A binder for this surface has to solve two chemical problems at once. Lysines and arginines offer positive charge that acidic side chains can answer, yet between them lie a proline, a glycine, a few hydrophobic side chains and a polar loop, which call for close-fitting contacts instead. The target is a helix-turn-helix lysR-type domain from Gammaproteobacteria, a fold best known for binding DNA.

Everything said here about structure or binding comes out of a prediction model; none of it has been tested at the bench.

Target sequence: MKLQQMRFVVAIADNQLNVSNAAKALYTSQPGVSRQLRLMEEELDLVIYQRKGKQITGITVQGEYVLAGFREILQKVGEIKYITKTMTLQQDKLEPQYAIAV

Starting binder sequence: SRVRRRMRRVLRNPTARRLFLRLFRRLFFGDDPEVAAALERAEGLDADGIIDAVYAILQEASDEPVTEEMKEKDFEEFLDDNEEELEEAEAQ

Modelled complex:
């Protein structure tokens, strides 16, 4: 399971269940979004999105749980990246010569 | 492109080519029968002809133009995700 796969799955919900708009947001094809969703549903052995034919029409009960979990994970990753970047800037401020010498 | 070179290498090997096309239709299209039929018609082409056929299939299935960047991302991820299986098939 990869963080980028979580972004693909969340992007469908963030784009009002519109796969074409999710594909644009992710710089990938519509079949590319469908592939990532299929891989995730196979890995979790559950259905995240409800379908009628090829159209996504809703989010399953299990899908709501998974999406909430993915949003929390993605938020935590962003927090860690922000916090560690702040730590690096503080280290550079305290030891500017060390940062330049590398 | 590097992605196109990777696909070309896989598609030159008959065992790896069959696996590539089976994974492509299953993972991108859920084994849609029309896609399977289109790939059967393309199977006699060389590696570059097959690449052009899978790109055309992606475009036909998309409401918006599929850019070179989108194709490279889709297939880089596809090749990376299936790397072990494709390498095993190439060794046969």
């Amino acid at each position: 399971m990869k963080l980028q796969q979580m972004r693909f799955v969340v992007a469908i919900a963030d784009n009002q269940l519109n796969v074409s708009n999710a594909a644009k947001a992710l710089y990938t094809s519509q079949p590319g979004v469908s592939r990532q969703l299929r891989l995730m549903e196979e890995e979790l052995d559950l259905v995240i999105y409800q379908r009628k034919g090829k159209q996504i029409t809703g989010i399953t009960v299990q899908g709501e749980y998974v999406l909430a979990g993915f949003r929390e994970i993605l938020q935590k990753v962003g927090e860690i990246k922000y916090i560690t970047k702040t730590m690096t800037l503080q280290q550079d401020k305290l030891e500017p010569q060390y940062a330049i010498a590398v | 492109s590097r992605v196109r070179r990777r696909m070309r290498r896989v598609l030159r090997n008959p065992t790896a080519r069959r696996l590539f096309l089976r994974l492509f239709r299953r993972l991108f299209f859920g084994d849609d029968p029309e896609v399977a039929a289109a790939l059967e018609r393309a199977e006699g082409l060389d590696a570059d002809g097959i690449i052009d056929a899978v790109y055309a299939i992606l475009q036909e299935a998309s409401d918006e133009p599929v850019t070179e960047e989108m194709k490279e991302k889709d297939f880089e991820e596809f090749l990376d995700d299936n790397e072990e299986e494709l390498e095993e098939a190439e060794a046969q």

In the starting model, the binder's helix 2 sets Leu27, Phe28 and Phe29 against target residues Pro31, Gly32, Arg35 and Leu39. Its helix 5 runs past the target's Tyr27-Thr28-Ser29 loop and on toward Lys2 and Arg35, with Asp74, Glu77 and Asp81 supplying polar and charged contacts. Leu58 and the loop after it cover Pro31, Gln30 and Lys24. Each round changes the running best, which at first is this design.

## Round 1: Leu58Lys

Leu58, on the binder's helix 4, rests against the target's Pro31. The replacement swaps its hydrophobic side chain for a long, charged one. Leu58Lys is predicted to weaken binding to the target, by a large margin, and the running best stands. The model no longer settles on a placement for the binder. A likely reason is that lysine's charge is poorly served beside a proline.

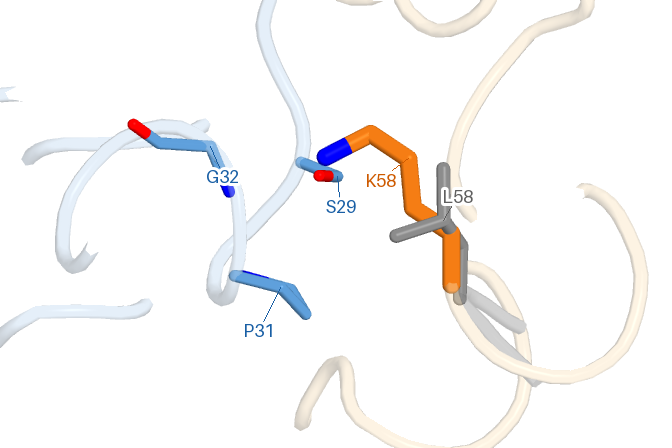
Leu58Lys laid onto the earlier pose, near target Ser29, Pro31 and Gly32; old side chain gray, new one orange, target residues blue. In every panel, a dashed line is a polar contact in that particular model; the text goes by what most predictions agree on, which may be fewer bonds.

## Round 2: Glu64Leu

Glu64 sits in a binder loop, where it lies against the target's Lys24 and forms a salt bridge with it. Leucine keeps some bulk but drops the charge. Predicted affinity for the Glu64Leu variant goes down sharply, so Glu64 stays. No reliable pose remains to inspect; the loss of a partner for Lys24 is the probable cause.

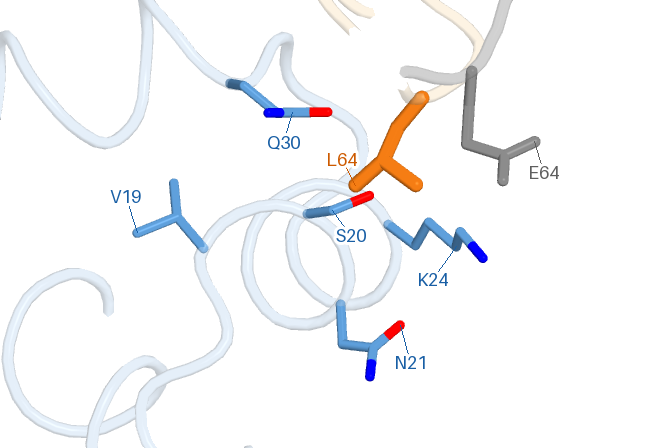
Glu64Leu laid onto the earlier pose, with target Val19, Ser20, Asn21, Lys24 and Gln30.

## Round 3: Lys73Arg

On helix 5, the side chain of Lys73 hydrogen-bonds to the backbone of the target's Leu26. Arginine is also positively charged, but larger. The predicted binding outcome for Lys73Arg, with the running best as the point of comparison, is a wash, and the replacement is not kept. Arg73 retains the hydrogen bond and adds contact with target Tyr27. Conserved charge and hydrogen bonding probably explain why so little changes.

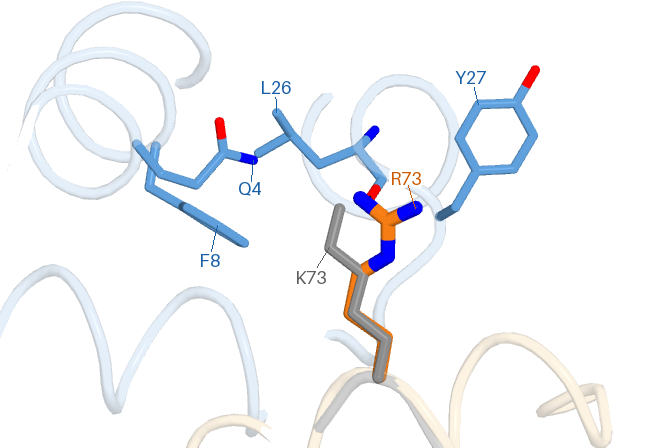
Lys73Arg, with target Gln4, Phe8, Leu26 and Tyr27.

## Round 4: Met70Leu

Met70, also on helix 5, lies against Tyr27 and Thr28 of the target. Leucine is hydrophobic too, but branched and less flexible. Met70Leu is predicted to weaken binding to the target substantially, and methionine is retained. The model gives no dependable placement, so there are no new contacts to read. Leucine's different shape may suit this spot less well.

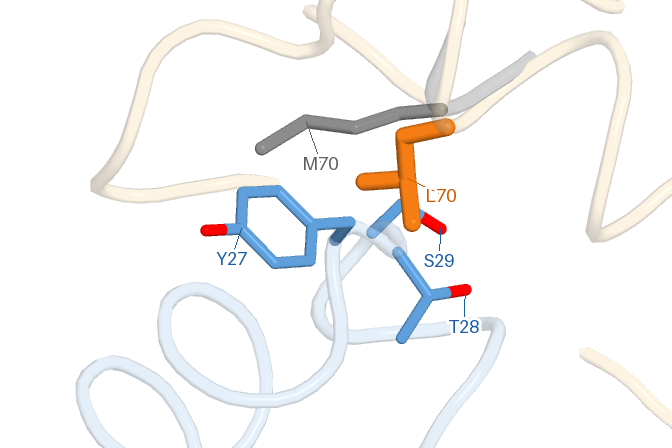
Met70Leu laid onto the earlier pose, with target Tyr27, Thr28 and Ser29.

## Round 5: Asn82Thr

Asn82, near the end of helix 5, has no steady contact with the target. Predicted affinity for the Asn82Thr variant goes up, a plain improvement, and Thr82 joins the running best. The new threonine does not touch the target either. Elsewhere, Leu58 gains contact with target Ser29 and Glu77 gains a salt bridge with Lys2, while Met70 loses Tyr27 and Asp81 loses Lys2. These mixed shifts do not explain the gain.

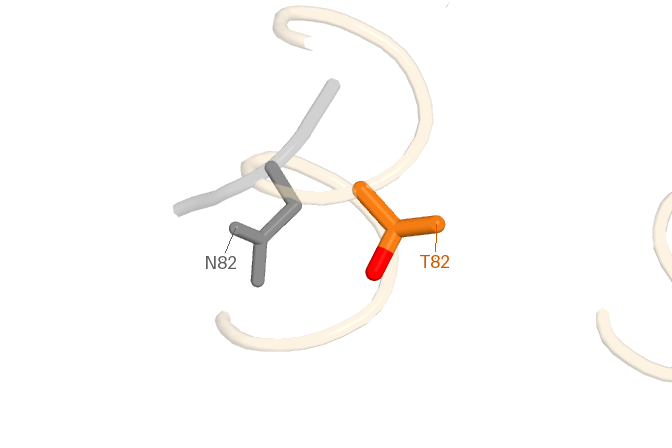
Asn82Thr; no target residue is close enough to be drawn.

## Round 6: Glu77Leu

In the running best, Glu77 on helix 5 forms salt bridges with the target's Lys2 and Arg35 and a hydrogen bond with its Gln36. Leucine can make none of these. The predicted binding outcome for Glu77Leu, with the running best as the point of comparison, is a gain, plain in size, and Leu77 is carried forward. The new side chain rests on the target's Phe8. Burying one hydrophobic group against another may repay the lost polar contacts.

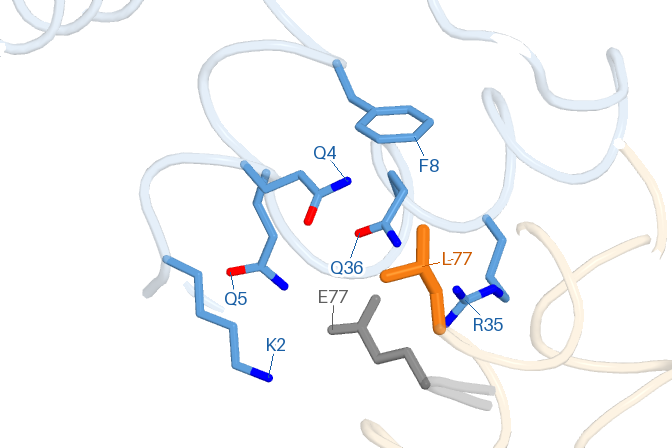
Glu77Leu, with target Lys2, Gln4, Gln5, Phe8, Arg35 and Gln36.

## Round 7: Asp32Trp

Asp32, in the loop after helix 2, forms a salt bridge with the target's Lys54. Tryptophan brings a large aromatic ring and no charge. Asp32Trp is predicted to weaken binding to the target, again by a wide margin, and Asp32 remains. The pose becomes uncertain. Loss of the charge pairing, added bulk, or both could be responsible.

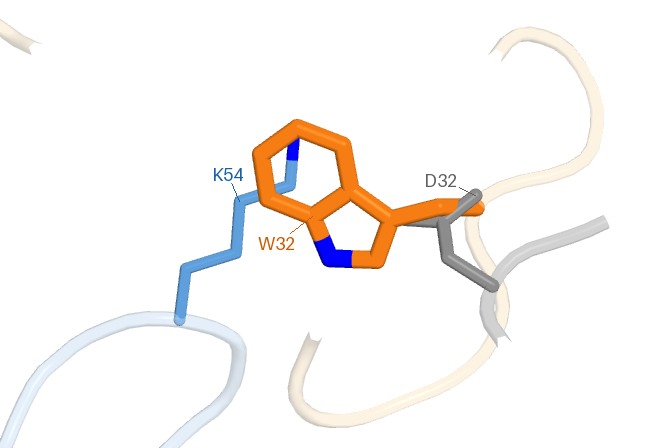
Asp32Trp, with target Lys54.

## Round 8: Ala61Ser

Ala61, at the end of helix 4, makes only slight contact with the target's Gln30 and Pro31. Serine adds a single hydroxyl. Predicted affinity for the Ala61Ser variant stays about the same, and the running best keeps alanine. Ser61 has the same glancing contacts, in line with so small a change.

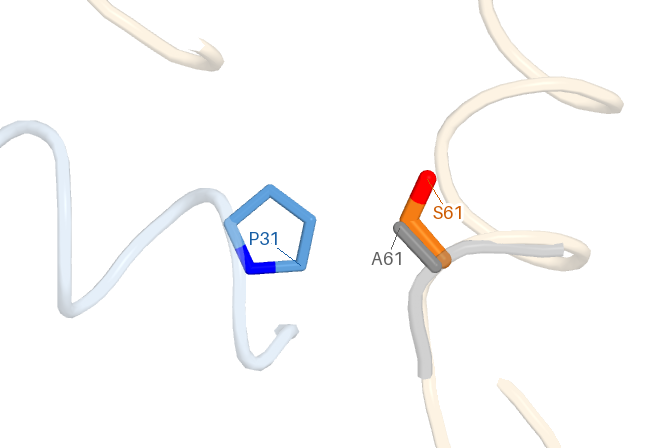
Ala61Ser, with target Pro31.

## Round 9: Phe29Leu + Phe78Leu

Two aromatic residues change together. Phe29 on helix 2 lies against the target's Pro31, and Phe78 on helix 5 against its Arg35. The predicted binding outcome for Phe29Leu + Phe78Leu, with the running best as the point of comparison, is a heavy loss; both phenylalanines stay. No trustworthy pose emerges. Losing aromatic surface may matter, but the pair cannot show which position is responsible.

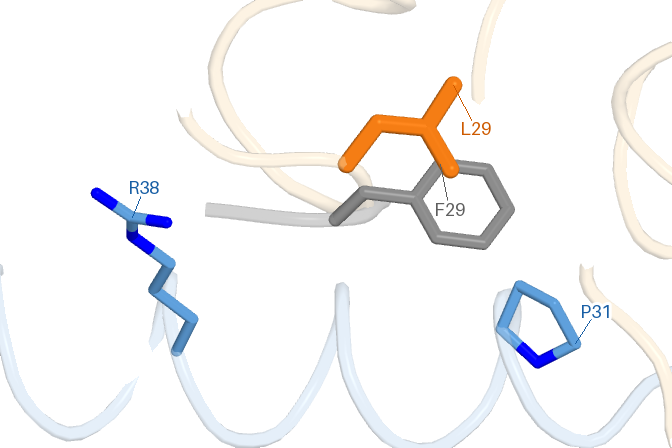
Phe29Leu, with target Pro31 and Arg38.

## Round 10: Leu77His + Asp81Leu

Leu77, introduced in round 6, touches the target's Phe8; Asp81, further along helix 5, forms salt bridges with its Lys2 and Arg35. Here the first becomes more polar and the second loses its charge. Leu77His + Asp81Leu is predicted to weaken binding to the target greatly, and neither replacement is kept. The placement is unclear. Either change could hurt, and this round does not separate them.

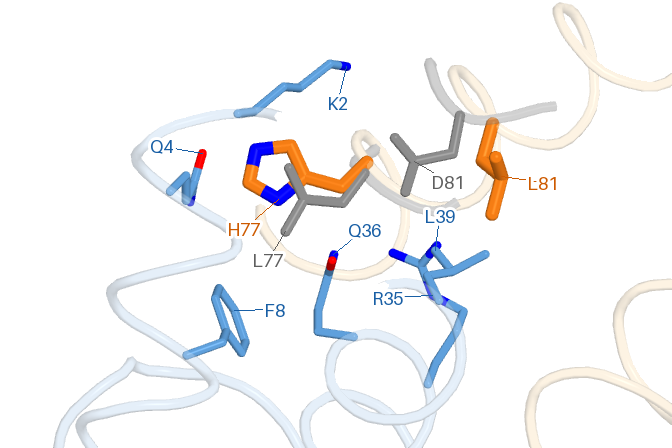
Leu77His + Asp81Leu laid onto the earlier pose, with target Lys2, Gln4, Phe8, Arg35, Gln36 and Leu39.

## Round 11: Met70Thr + Lys73Leu

Met70 touches the target's Tyr27 and Thr28. Lys73 hydrogen-bonds to the backbone of Leu26 and lies against Thr28. Predicted affinity for the Met70Thr + Lys73Leu variant stays about the same, so the running best is unchanged. Thr70 now hydrogen-bonds to the backbone of target Tyr27 and also reaches Ser29, while Leu73 keeps only faint contact. The new hydrogen bond may offset the lost one.

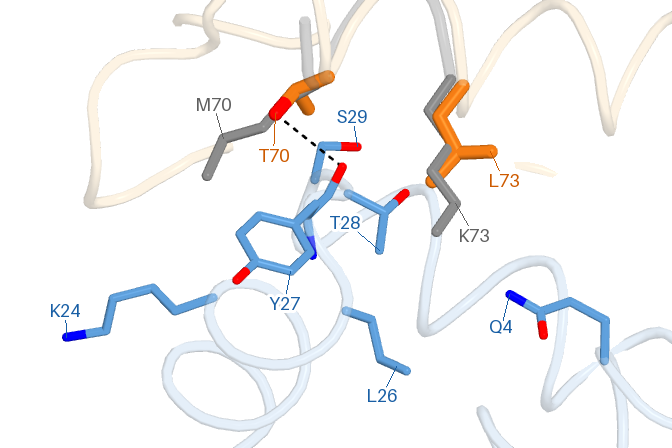
Met70Thr + Lys73Leu, with target Gln4, Lys24, Leu26, Tyr27, Thr28 and Ser29.

## Round 12: Ala61Gly + Ser62Asn

Both residues lie where helix 4 gives way to a loop. Ala61 lightly touches the target's Gln30 and Pro31; Ser62 makes similarly light contact with Ser29, Gln30 and Pro31. The predicted binding outcome for Ala61Gly + Ser62Asn, with the running best as the point of comparison, is a gain, again a plain one, and both replacements are carried forward. Asn62 sits firmly against Ser29 and Gln30 and hydrogen-bonds to the backbone of Gln30; Gly61 adds no contact. The longer amide side chain may help, though the two changes were never tried apart.

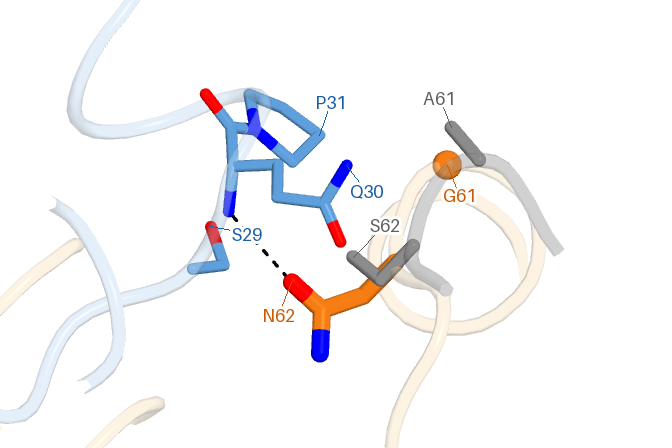
Ala61Gly + Ser62Asn, with target Ser29, Gln30 and Pro31.

## Round 13: Phe28Gln

Phe28 on helix 2 covers the target's Pro31, Gly32 and Arg35. Glutamine is polar and has no ring. Phe28Gln is predicted to weaken binding to the target by a large margin, and Phe28 stays. Gln28 gives up all three contacts for a loose one with Arg38. Phe24 and Asp74 pick up Arg35, but that evidently does not compensate for the lost aromatic surface.

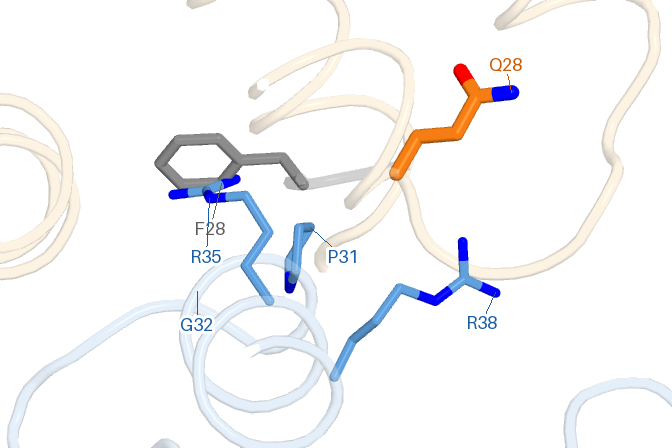
Phe28Gln, with target Pro31, Gly32, Arg35 and Arg38.

## Round 14: Asp81Met

Asp81 forms salt bridges with the target's Lys2 and Arg35 and also touches Leu39. Methionine is uncharged. Predicted affinity for the Asp81Met variant goes down steeply, and the aspartate is kept. Met81 still meets Leu39, but both salt bridges are gone. Losing the negative charge beside two basic residues is the likely cause.

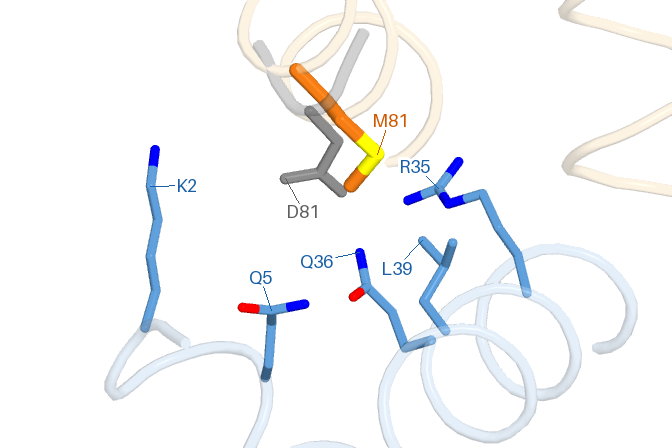
Asp81Met, with target Lys2, Gln5, Arg35, Gln36 and Leu39.

## Round 15: Leu27Tyr

Leu27 on helix 2 lies against the target's Arg35 and Leu39, while its backbone hydrogen-bonds to Arg38. The predicted binding outcome for Leu27Tyr, with the running best as the point of comparison, is a wash, and leucine remains. Tyr27 of the binder keeps those contacts and adds a hydrogen bond with target Glu42. Asp74 and Asp81 each lose a contact elsewhere, which may cancel the benefit.

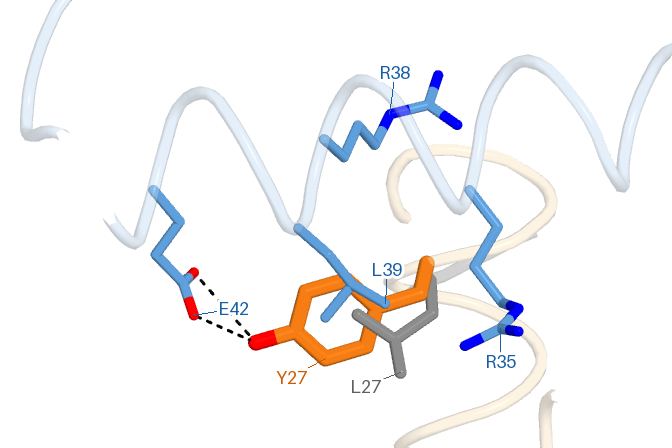
Leu27Tyr, with target Arg35, Arg38, Leu39 and Glu42.

## Round 16: Met70Leu

The replacement from round 4 returns in the improved background, where Met70 touches the target's Tyr27, Thr28 and Ser29. Met70Leu is once more predicted to weaken binding to the target strongly, and methionine stays. This time the pose is readable: Leu70 keeps Tyr27 and Thr28 but loses Ser29, and Glu64 no longer lies against Lys24. These modest changes do not fully explain so large a drop.

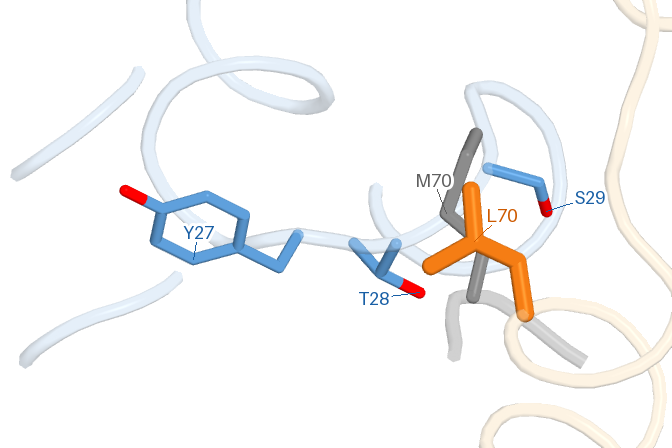
Met70Leu in the later background, with target Tyr27, Thr28 and Ser29.

## Round 17: Asp74Pro

Asp74 on helix 5 touches the target's Thr28 and Ser29, and its side chain hydrogen-bonds to Ser29, including that residue's backbone. Predicted affinity for the Asp74Pro variant goes down severely, and Asp74 remains. The model finds no convincing pose. Proline cannot replace those hydrogen bonds and tends to disrupt helices, so either effect may contribute.

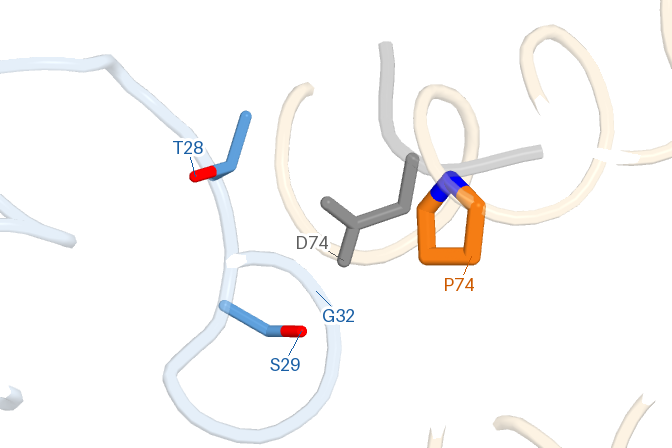
Asp74Pro laid onto the earlier pose, with target Thr28, Ser29 and Gly32.

## Round 18: Leu27Phe + Leu58Phe

Leu27 touches the target's Arg35 and Leu39; Leu58 touches its Ser29 and Pro31. Both become larger and aromatic. The predicted binding outcome for Leu27Phe + Leu58Phe, with the running best as the point of comparison, is a large loss, and both leucines stay. The phenylalanines keep these contacts, and Phe27 adds Glu42, but Lys73 loses its hydrogen bond to the backbone of Leu26. The extra bulk may shift the binder; which replacement matters is unresolved.

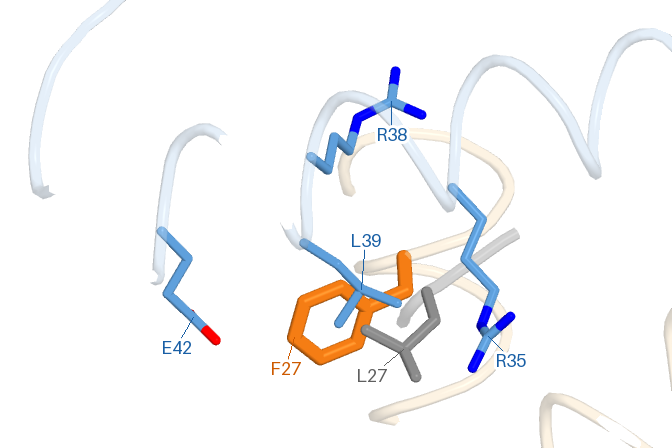
Leu27Phe, with target Arg35, Arg38, Leu39 and Glu42.

## Round 19: Asn62Tyr

Asn62, gained in round 12, touches the target's Ser29 and Gln30 and hydrogen-bonds to the backbone of Gln30. Tyrosine is much bulkier. Asn62Tyr is predicted to weaken binding to the target markedly, so asparagine stays. No steady placement results, perhaps because the ring is too large for this spot.

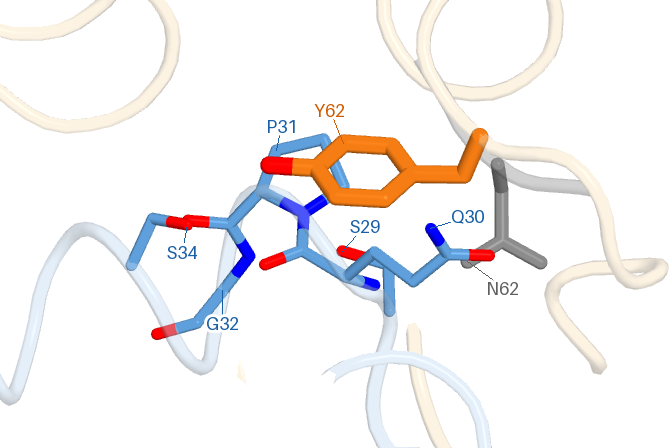
Asn62Tyr laid onto the earlier pose, with target Ser29, Gln30, Pro31, Gly32 and Ser34.

## The final design

The overall best is the design from round 12, carrying Asn82Thr, Glu77Leu, Ala61Gly and Ser62Asn. Its predicted binding is far better than the starting design's, and its modelled interface is confident.

Final binder sequence: SRVRRRMRRVLRNPTARRLFLRLFRRLFFGDDPEVAAALERAEGLDADGIIDAVYAILQEGNDEPVTEEMKEKDFELFLDDTEEELEEAEAQ

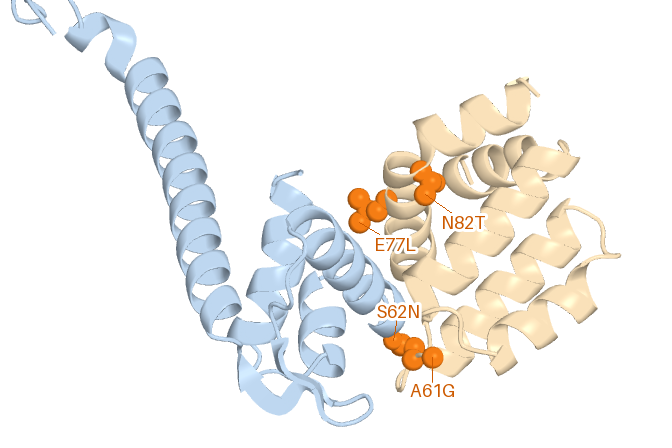
The whole final complex, target pale blue and binder pale orange, with side chains that differ from the start as orange spheres.

## What this target wants from a binder

The predictions favor a hydrophobic core with acids placed around it. Phe28 should stay aromatic over the target's Pro31, Gly32 and Arg35. Phe29 and Phe78 probably should too, though they were only tested together. Leu58 suits the ground near Pro31: lysine fares badly there, and phenylalanine does so in a pair. Position 27 accepts leucine or tyrosine.

Acids matter most where they meet a basic residue: Glu64 at Lys24, Asp81 at Lys2 and Arg35, and Asp32 at Lys54. Position 77 is the instructive exception, since leucine against Phe8 is predicted to beat glutamate, while Asp81 still serves the basic pair.

Along the target's Tyr27-Thr28-Ser29 loop, the predictions favor Met70 over leucine and Asp74 over proline. Position 73 looks tolerant: arginine changes little, as does leucine when paired with Met70Thr. Beside Gln30, a compact polar Asn62 is favored and tyrosine is not, although the gain from asparagine arrived together with Gly61. Thr82 helps for reasons the contacts do not reveal.

What to avoid, then, is removing an acid that is a basic residue's main partner, putting charge against Pro31, or forcing bulk into the loop near Gln30. Similar contacts alone are no guarantee, as Met70Leu shows.